# Mutating a nanobody against a sigma-70 region 4 protein

The surface this nanobody covers is mostly helical, with nonpolar side chains lying among charged and polar ones. It belongs to the target, an RNA polymerase sigma-70 region 4 domain-containing protein. All structures and binding effects here are computed, and none is measured.

Target sequence: MSDSPLPLAATVRETLEAAPREKLPMTYQDVADALGLQPPRTIQRVAQALEILMREDAAQGRSFIAALVVSRRAPHMPARGFFELAVELERFPADSSLHAQAWRDEYQRAMTRRE

Starting binder, numbered sequentially along its chain: QVQLQESGGGLVQAGGSLRLSCAASGRPLSEYRAGWYRQAPGKEREFVATIFGRSSINYADSVKGRFTISRDNAKNTVYLQMNSLKPEDTAVYYCAAMSALSNIDGTGPVDDVDYWGQGTQVTVSS

Structure prediction before any mutation:
């Protein structure tokens, strides 16, 4: 029995990096669907993968690829946990009133980095 | 993989206080959003409080101002200080660990929890 292949996080990164511009941002459910994840806990597994990606990107001084994933609920921004982790990683200011703009800037940096 | 063990439950009179502890092993609890949930007899398990990082703390409306969640990373332990206890607080209290990105706006749905403790009974008598 071989060890596990690419972790889910690597597959999520590849999916977001390859996604056509018109398909972005993706919702958490859109990512789960693209990966073919089956219940239960599909959104939870996507969230776990995105957390890994945020920590990887911060450690490497890169823009957050996870900024491309948003909640389907208005106002269609990343889940609250994204902002909380970005603050903990010292990439976003603690003042939550600044988070919408910080995210829009991060989104653009992530899009540009994909080329 | 993290393993969670609660302690500190018991019987207390209304108006009293208890402090719950949840010791984690296997992985550092600081890597997770940690929290407390409770289940009263005949009811669904419900969110009580979560903590992530240095300052990301959330409470259920029913416990705000009475309960305080905290964490000691050196002891790999999360706490719930419960003051001004009411008979309605009677429940089994469960420690929980989940992804930092879990949807806390939905009061931490039970399905978002990755790891549960065994539970500790809290009984508040009038």
């Amino acid at each position: 029995m071989s060890d596990s292949p690419l972790p889910l996080a690597a597959t999520v990164r590849e999916t977001l990096e390859a996604a056509p511009r018109e398909k972005l941002p993706m919702t958490y459910q859109d990512v789960a669907d693209a990966l073919g994840l089956q219940p239960p806990r599909t959104i939870q597994r996507v969230a776990q993968a995105l957390e890994i990606l945020m920590r990887e990107d911060a450690a490497q001084g890169r823009s957050f690829i996870a900024a491309l994933v948003v909640s389907r609920r208005a106002p269609h921004m990343p889940a609250r946990g994204f902002f909380e982790l970005a603050v903990e990683l010292e990439r976003f200011p603690a003042d939550s009133s600044l988070h919408a703009q910080a995210w829009r800037d991060e989104y653009q940096r992530a899009m540009t980095r994909r080329e | 993989q993290v393993q969670l063990q609660e302690s500190g439950g018991g019987l207390v009179q209304a108006g009293g206080s208890l402090r719950l502890s949840c010791a984690a092993s296997g992985r550092p609890l600081s890597e997770y959003r940690a929290g407390w949930y409770r289940q009263a007899p005949g009811k669904e398990r419900e969110f009580v409080a979560t903590i992530f990082g240095r300052s990301s703390i959330n409470y259920a409306d029913s416990v705000k101002g009475r309960f305080t969640i905290s964490r000691d990373n050196a002891k790999n332990t999360v706490y719930l200080q419960m003051n001004s206890l009411k008979p309605e607080d009677t429940a089994v209290y469960y420690c929980a660990a989940m992804s930092a990105l879990s949807n806390i706006d939905g009061t931490g749905p039970v399905d978002d929890v990755d790891y549960w403790g065994q539970g500790t009974q809290v009984t508040v008598s009038s």

Each trial mutates the running best, initially the starting binder.

## L to Q at position 101, I to V at position 104

In the computational model, do these mutations tighten or loosen the complex? They loosen it greatly, and both are dropped.

The binder's L101, in CDR3, nestles among target A47, L50, E51, M54, G81, F82 and L85, while its I104 grazes target R80. The variant cannot be placed reliably. Polar glutamine probably suits that largely nonpolar pocket poorly, though the two mutations are not tested separately.

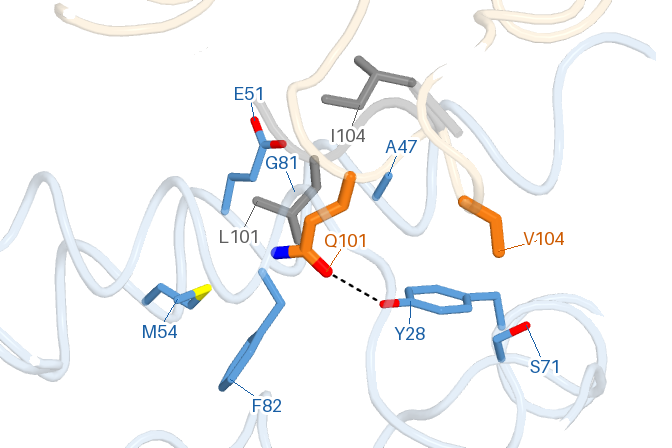
L to Q at position 101 and I to V at position 104, old side chains gray and new orange, with target residues including A47, M54 and F82 in blue. In every panel, a dashed line is a polar contact in that particular model; some don't hold up in repeat predictions, and the text doesn't count them.

## R to K at position 54

Is this variant predicted to bind less or more avidly than the running best? About equally, so R54 stays.

This CDR2 arginine makes a backbone hydrogen bond with target E88 and a salt bridge with E90. Lysine only brushes E88, which suggests those bonds add little.

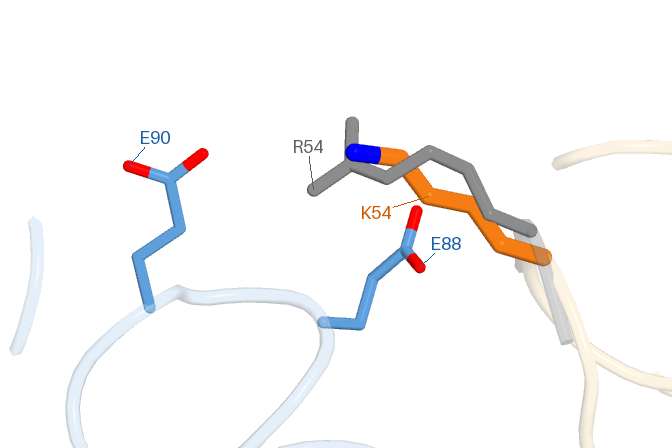
R to K at position 54, with target E88 and E90.

## I to L at position 104

Could this mutation cost the binder some grip? No, the predicted grip stays much as before, and I104 remains.

Where isoleucine skims target R80, leucine rests against target Y28, I43 and A79. Binder S56 also gains a hydrogen bond to target E84. The contacts do not explain why no benefit follows.

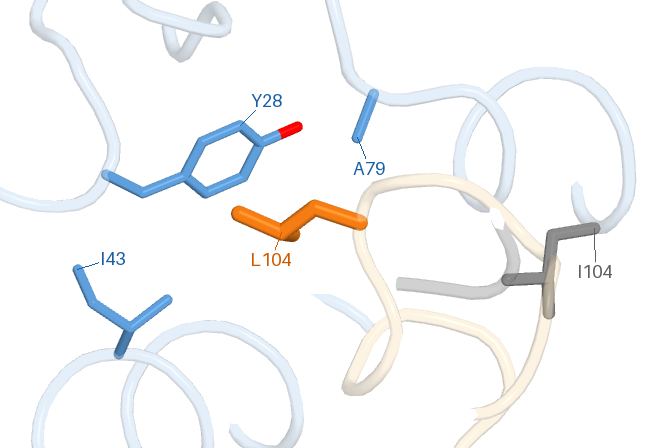
I to L at position 104, the old binder overlaid on the new pose, with target Y28, I43 and A79.

## N to D at position 58, S to G at position 102

What is the verdict on this pair: tighter, looser or the same? Much tighter, by prediction, making this the running best.

In CDR2, D58 turns a hydrogen bond with target R80 into a salt bridge, and binder I57 gains a backbone hydrogen bond to the same arginine. Position 102 has no lasting contact before or after. Charge pairing is a plausible cause, but glycine could also help CDR3 bend.

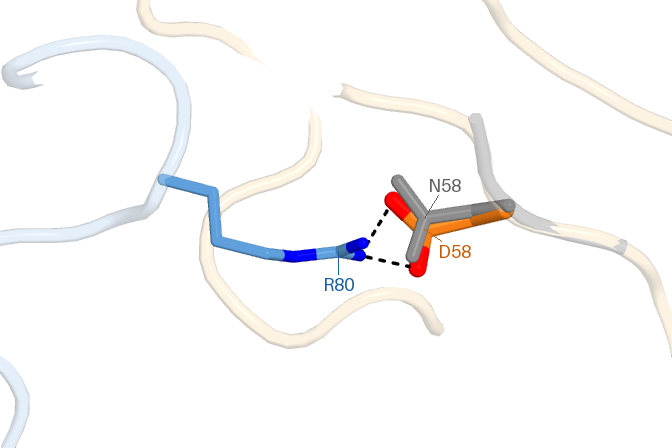
N to D at position 58, the old binder overlaid on the new pose, with target R80.

## R to K at position 33, D to E at position 111

Do these mutations reduce the binder's hold? Yes, the modelled hold falls sharply, and neither is kept.

In CDR1, R33 now only grazes target G81, whereas K33 forms a salt bridge with target E84. In CDR3, D111 lies against target R41 and makes a backbone hydrogen bond with Q44, but E111 scarcely reaches either. Binder I57 and S99 also lose their respective contacts with target R80 and Q48. Although both charges are preserved, the altered shapes seem to cost more than the bridge returns.

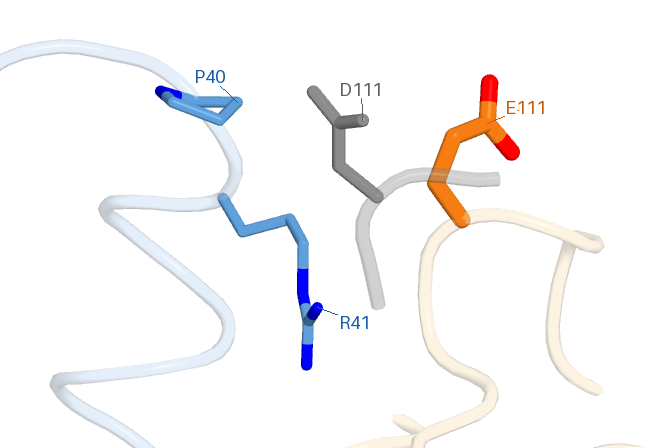
D to E at position 111, with target P40 and R41.

## F to L at position 52

Is this variant better, worse or the same for predicted binding? Far worse, so F52 stays.

The CDR2 ring lies across target E84 and L85. Leucine reaches only E84, and binder I57 loses its backbone bond to target R80. This stretch of helix probably needs the broader aromatic face.

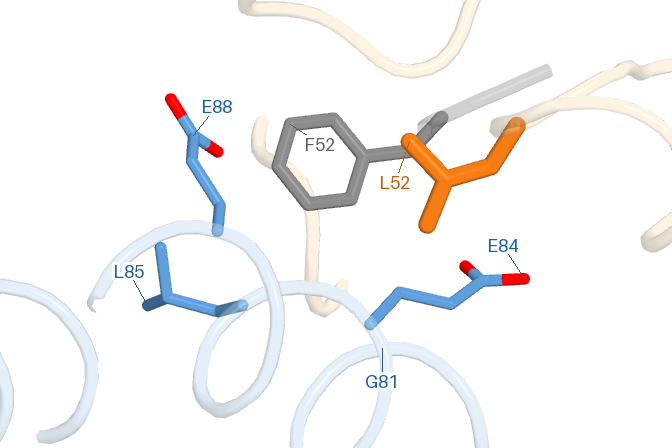
F to L at position 52, with target G81, E84, L85 and E88.

## A to V at position 100

Does valine tighten or loosen the modelled complex? It tightens it and joins the running best.

V100 keeps alanine's backbone hydrogen bond with target E51 and adds packing against E51 and G81. Binder L101 gains its own backbone bond to E51. The fuller fit apparently outweighs the costs: binder I57 and D111 lose backbone bonds to the target, and binder R33 comes near the similarly charged target R80.

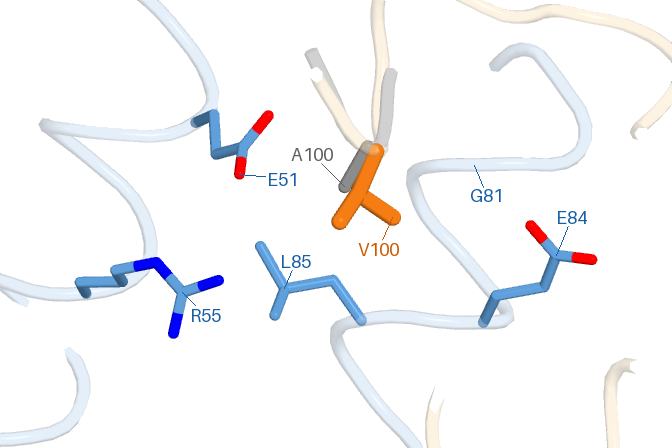
A to V at position 100, with target E51, R55 and G81.

## D to Y at position 58, V to N at position 100

Should we expect this variant to bind less or more avidly? Far less avidly, in the model, so D58 and V100 stay.

No dependable binding position emerges. Tyrosine cannot reproduce the salt bridge to target R80, and asparagine puts a polar group where valine meets target E51 and G81. Either could be responsible.

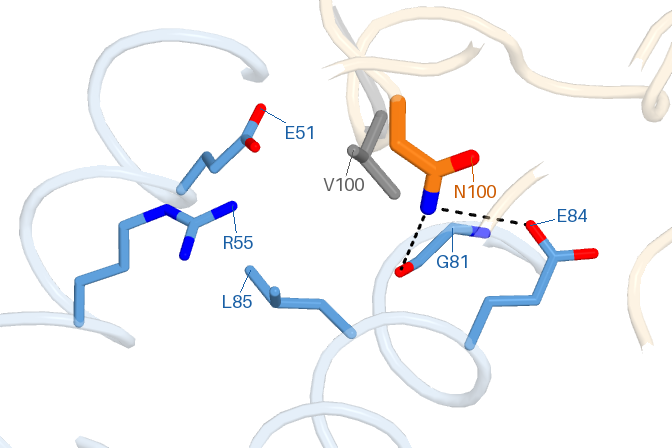
V to N at position 100, with target E51, R55 and G81.

## G to Y at position 108, D to Y at position 112

Could two tyrosines in CDR3 weaken the grip? No, the computed grip tightens, and both are carried forward.

G108 has no steady partner, but Y108 hydrogen bonds to target R80. Y112 leans on target Q44, replacing a backbone hydrogen bond. Binder I104 gains packing against target A47, while binder D114 loses its bond to target Q48. The tyrosines' reach and broad rings may help, though their separate shares are unknown.

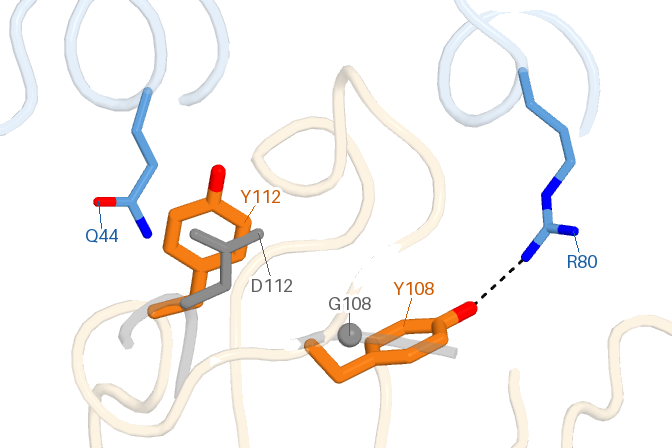
G to Y at position 108 and D to Y at position 112, with target Q44 and R80.

## E to Y at position 31

Tighter, looser or the same with this mutation? Predicted binding is about the same, and E31 is retained.

Both CDR1 residues make a backbone hydrogen bond with target R55, which may be why the side chain matters little. A new salt bridge from binder R71 to target E88 brings no evident advantage.

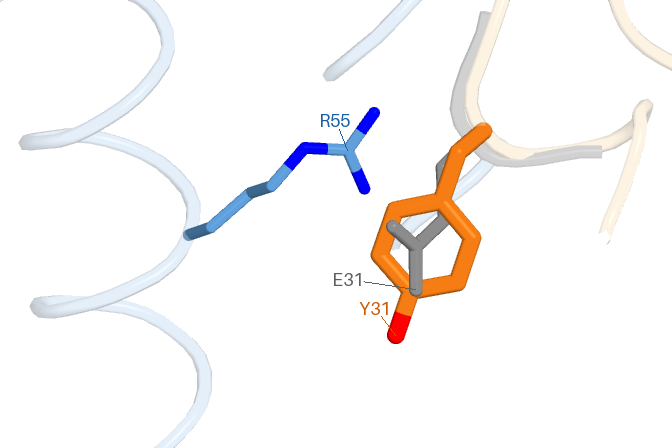
E to Y at position 31, with target R55.

## V to P at position 100

Does proline reduce how well the binder holds on? Yes, the predicted hold is greatly reduced, so V100 stays.

Proline still touches target E51, but binder positions 100 and 101 both lose their backbone bonds to it. Binder S99 trades packing on target Q48 for a hydrogen bond to E51. Proline lacks a backbone NH and restricts the loop's shape, which likely explains the loss.

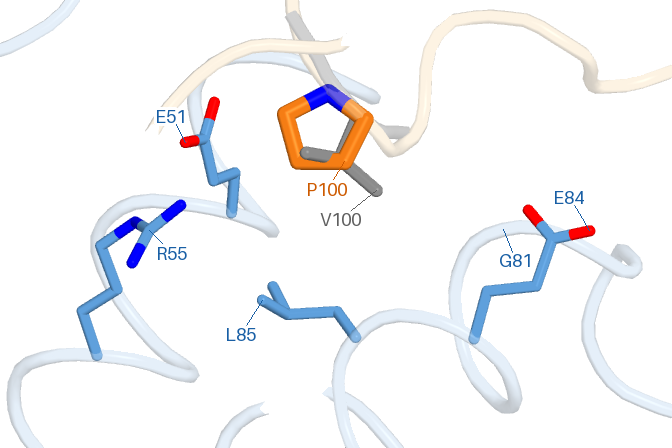
V to P at position 100, with target E51, R55 and G81.

## S to D at position 56, Y to W at position 112

Is this pair better, worse or the same as the running best? Much worse for computed binding, and both are discarded.

In CDR2, D56 gains a salt bridge with target R80 but loses serine's hydrogen bond to E84, while remaining against that acidic residue. W112 extends its packing from target Q44 to I43 as well. Meanwhile, binder L101 loses its backbone bond to target E51 and its contact with M54. Charge repulsion or the larger ring may unsettle the fit.

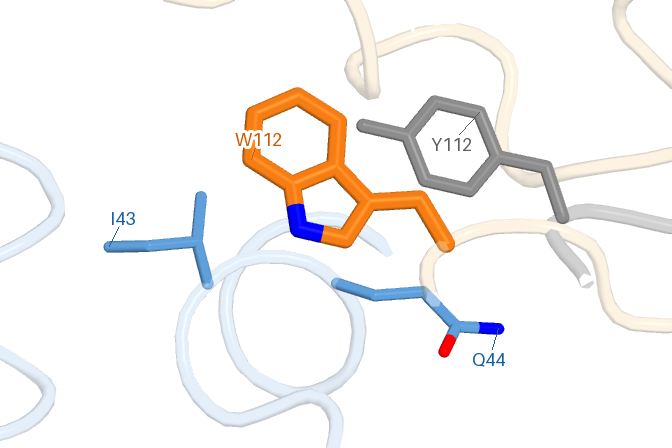
Y to W at position 112, with target I43 and Q44.

## L to K at position 101, Y to H at position 112

In the model, do these mutations tighten or loosen the complex? They loosen it severely, and the running best stands.

The variant has no trustworthy docked structure. Lysine would bring a charge into leucine's mostly nonpolar pocket, a likely penalty, and histidine may also cover target Q44 less well than tyrosine.

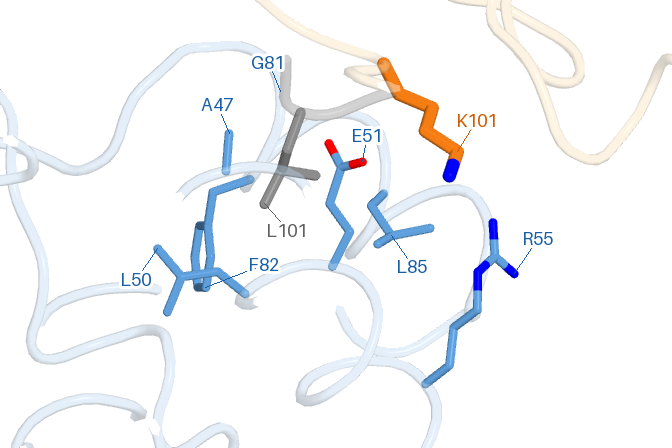
L to K at position 101, with target L50, E51, F82 and L85.

## L to P at position 101

Does this variant bind less or more avidly in the prediction? Far less avidly, so L101 remains.

Its placement is too uncertain to read contacts from. Proline presumably gives up both leucine's reach into the pocket and its backbone bond to target E51.

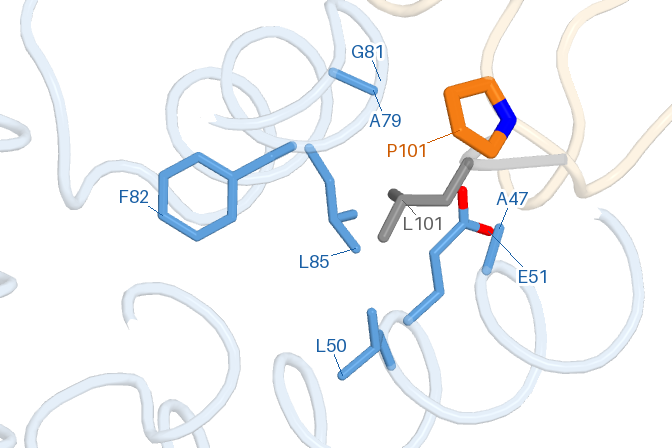
L to P at position 101, with target L50, E51, F82 and L85.

## G to N at position 53

Could adding a side chain here cost some grip? Yes, the modelled grip loosens, and G53 is kept.

This CDR2 glycine hardly meets target E88, whereas asparagine hydrogen bonds to it. The contacts leave the loss unexplained, though the loop may need glycine's flexibility.

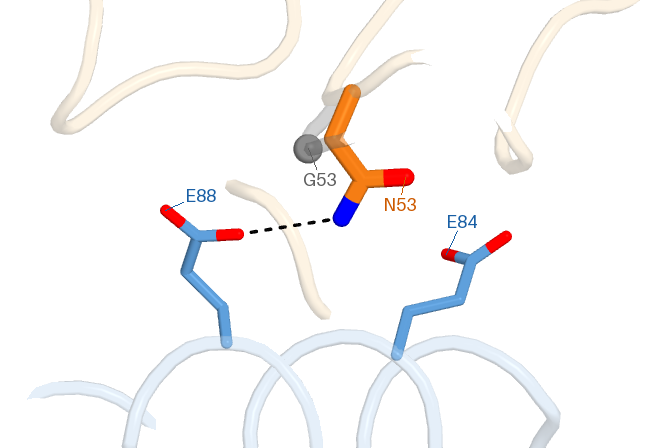
G to N at position 53, with target E84 and E88.

## S to N at position 99, L to Y at position 101

What is the verdict here: tighter, looser or the same? Looser, by prediction, and neither mutation is adopted.

N99 rests on target Q48 just as serine does. Y101 reaches target Y28 and A79 but gives up L50, M54, L85 and the backbone bond to E51. Binder R33 no longer sits close to target R80. The ring probably fits the pocket less well, although N99 may contribute.

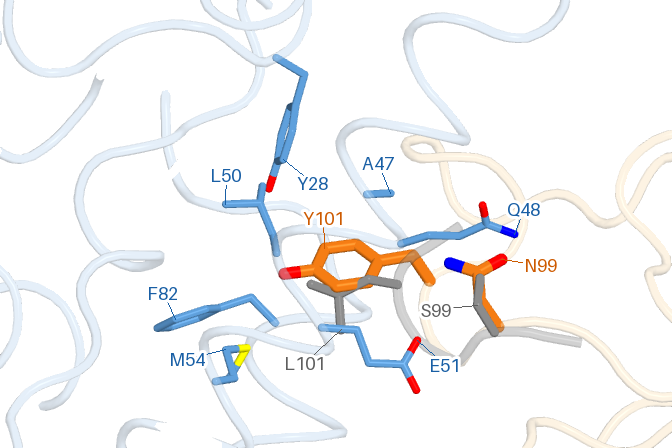
S to N at position 99 and L to Y at position 101, with target Y28, Q48, L50 and M54.

## What this target wants from a binder

The best design overall is predicted to bind far better than the start. It carries N to D at position 58, A to V at position 100, S to G at position 102, G to Y at position 108 and D to Y at position 112.

Its sequence: QVQLQESGGGLVQAGGSLRLSCAASGRPLSEYRAGWYRQAPGKEREFVATIFGRSSIDYADSVKGRFTISRDNAKNTVYLQMNSLKPEDTAVYYCAAMSVLGNIDGTYPVDYVDYWGQGTQVTVSS

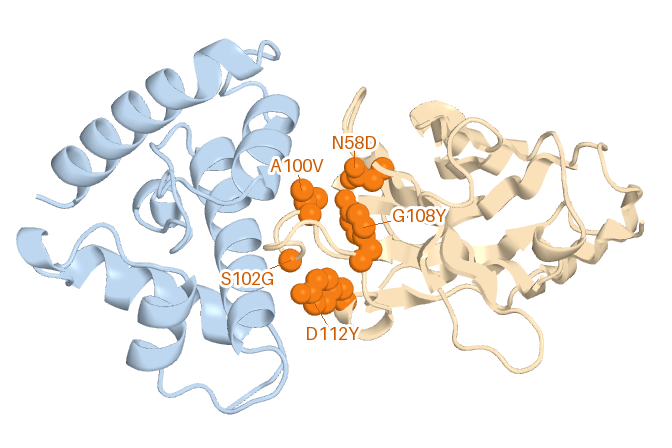
The final complex, target pale blue and binder pale orange, with side chains that differ from the start as orange spheres.

The predictions favor leucine at binder position 101, filling the pocket around target L50, M54, F82 and L85. Beside it they favor valine at 100, with both residues making backbone bonds to target E51. In CDR2, they prefer aromatic F52 against target E84 and L85, and glycine at 53. Binder D58 and Y108 offer target R80 a negative charge and a hydrogen bond, while Y112 lays a ring against target Q44, though each of these three is supported only as part of a pair.

Binder positions 31, 54 and 104 tolerate the substitutions tried. The predictions disfavor proline at 100 or 101 and leucine at 52, and variants with a polar, charged or aromatic residue at 101 all fare worse. An added hydrogen bond or salt bridge does not assure tighter predicted binding, especially when existing packing and backbone bonds are lost.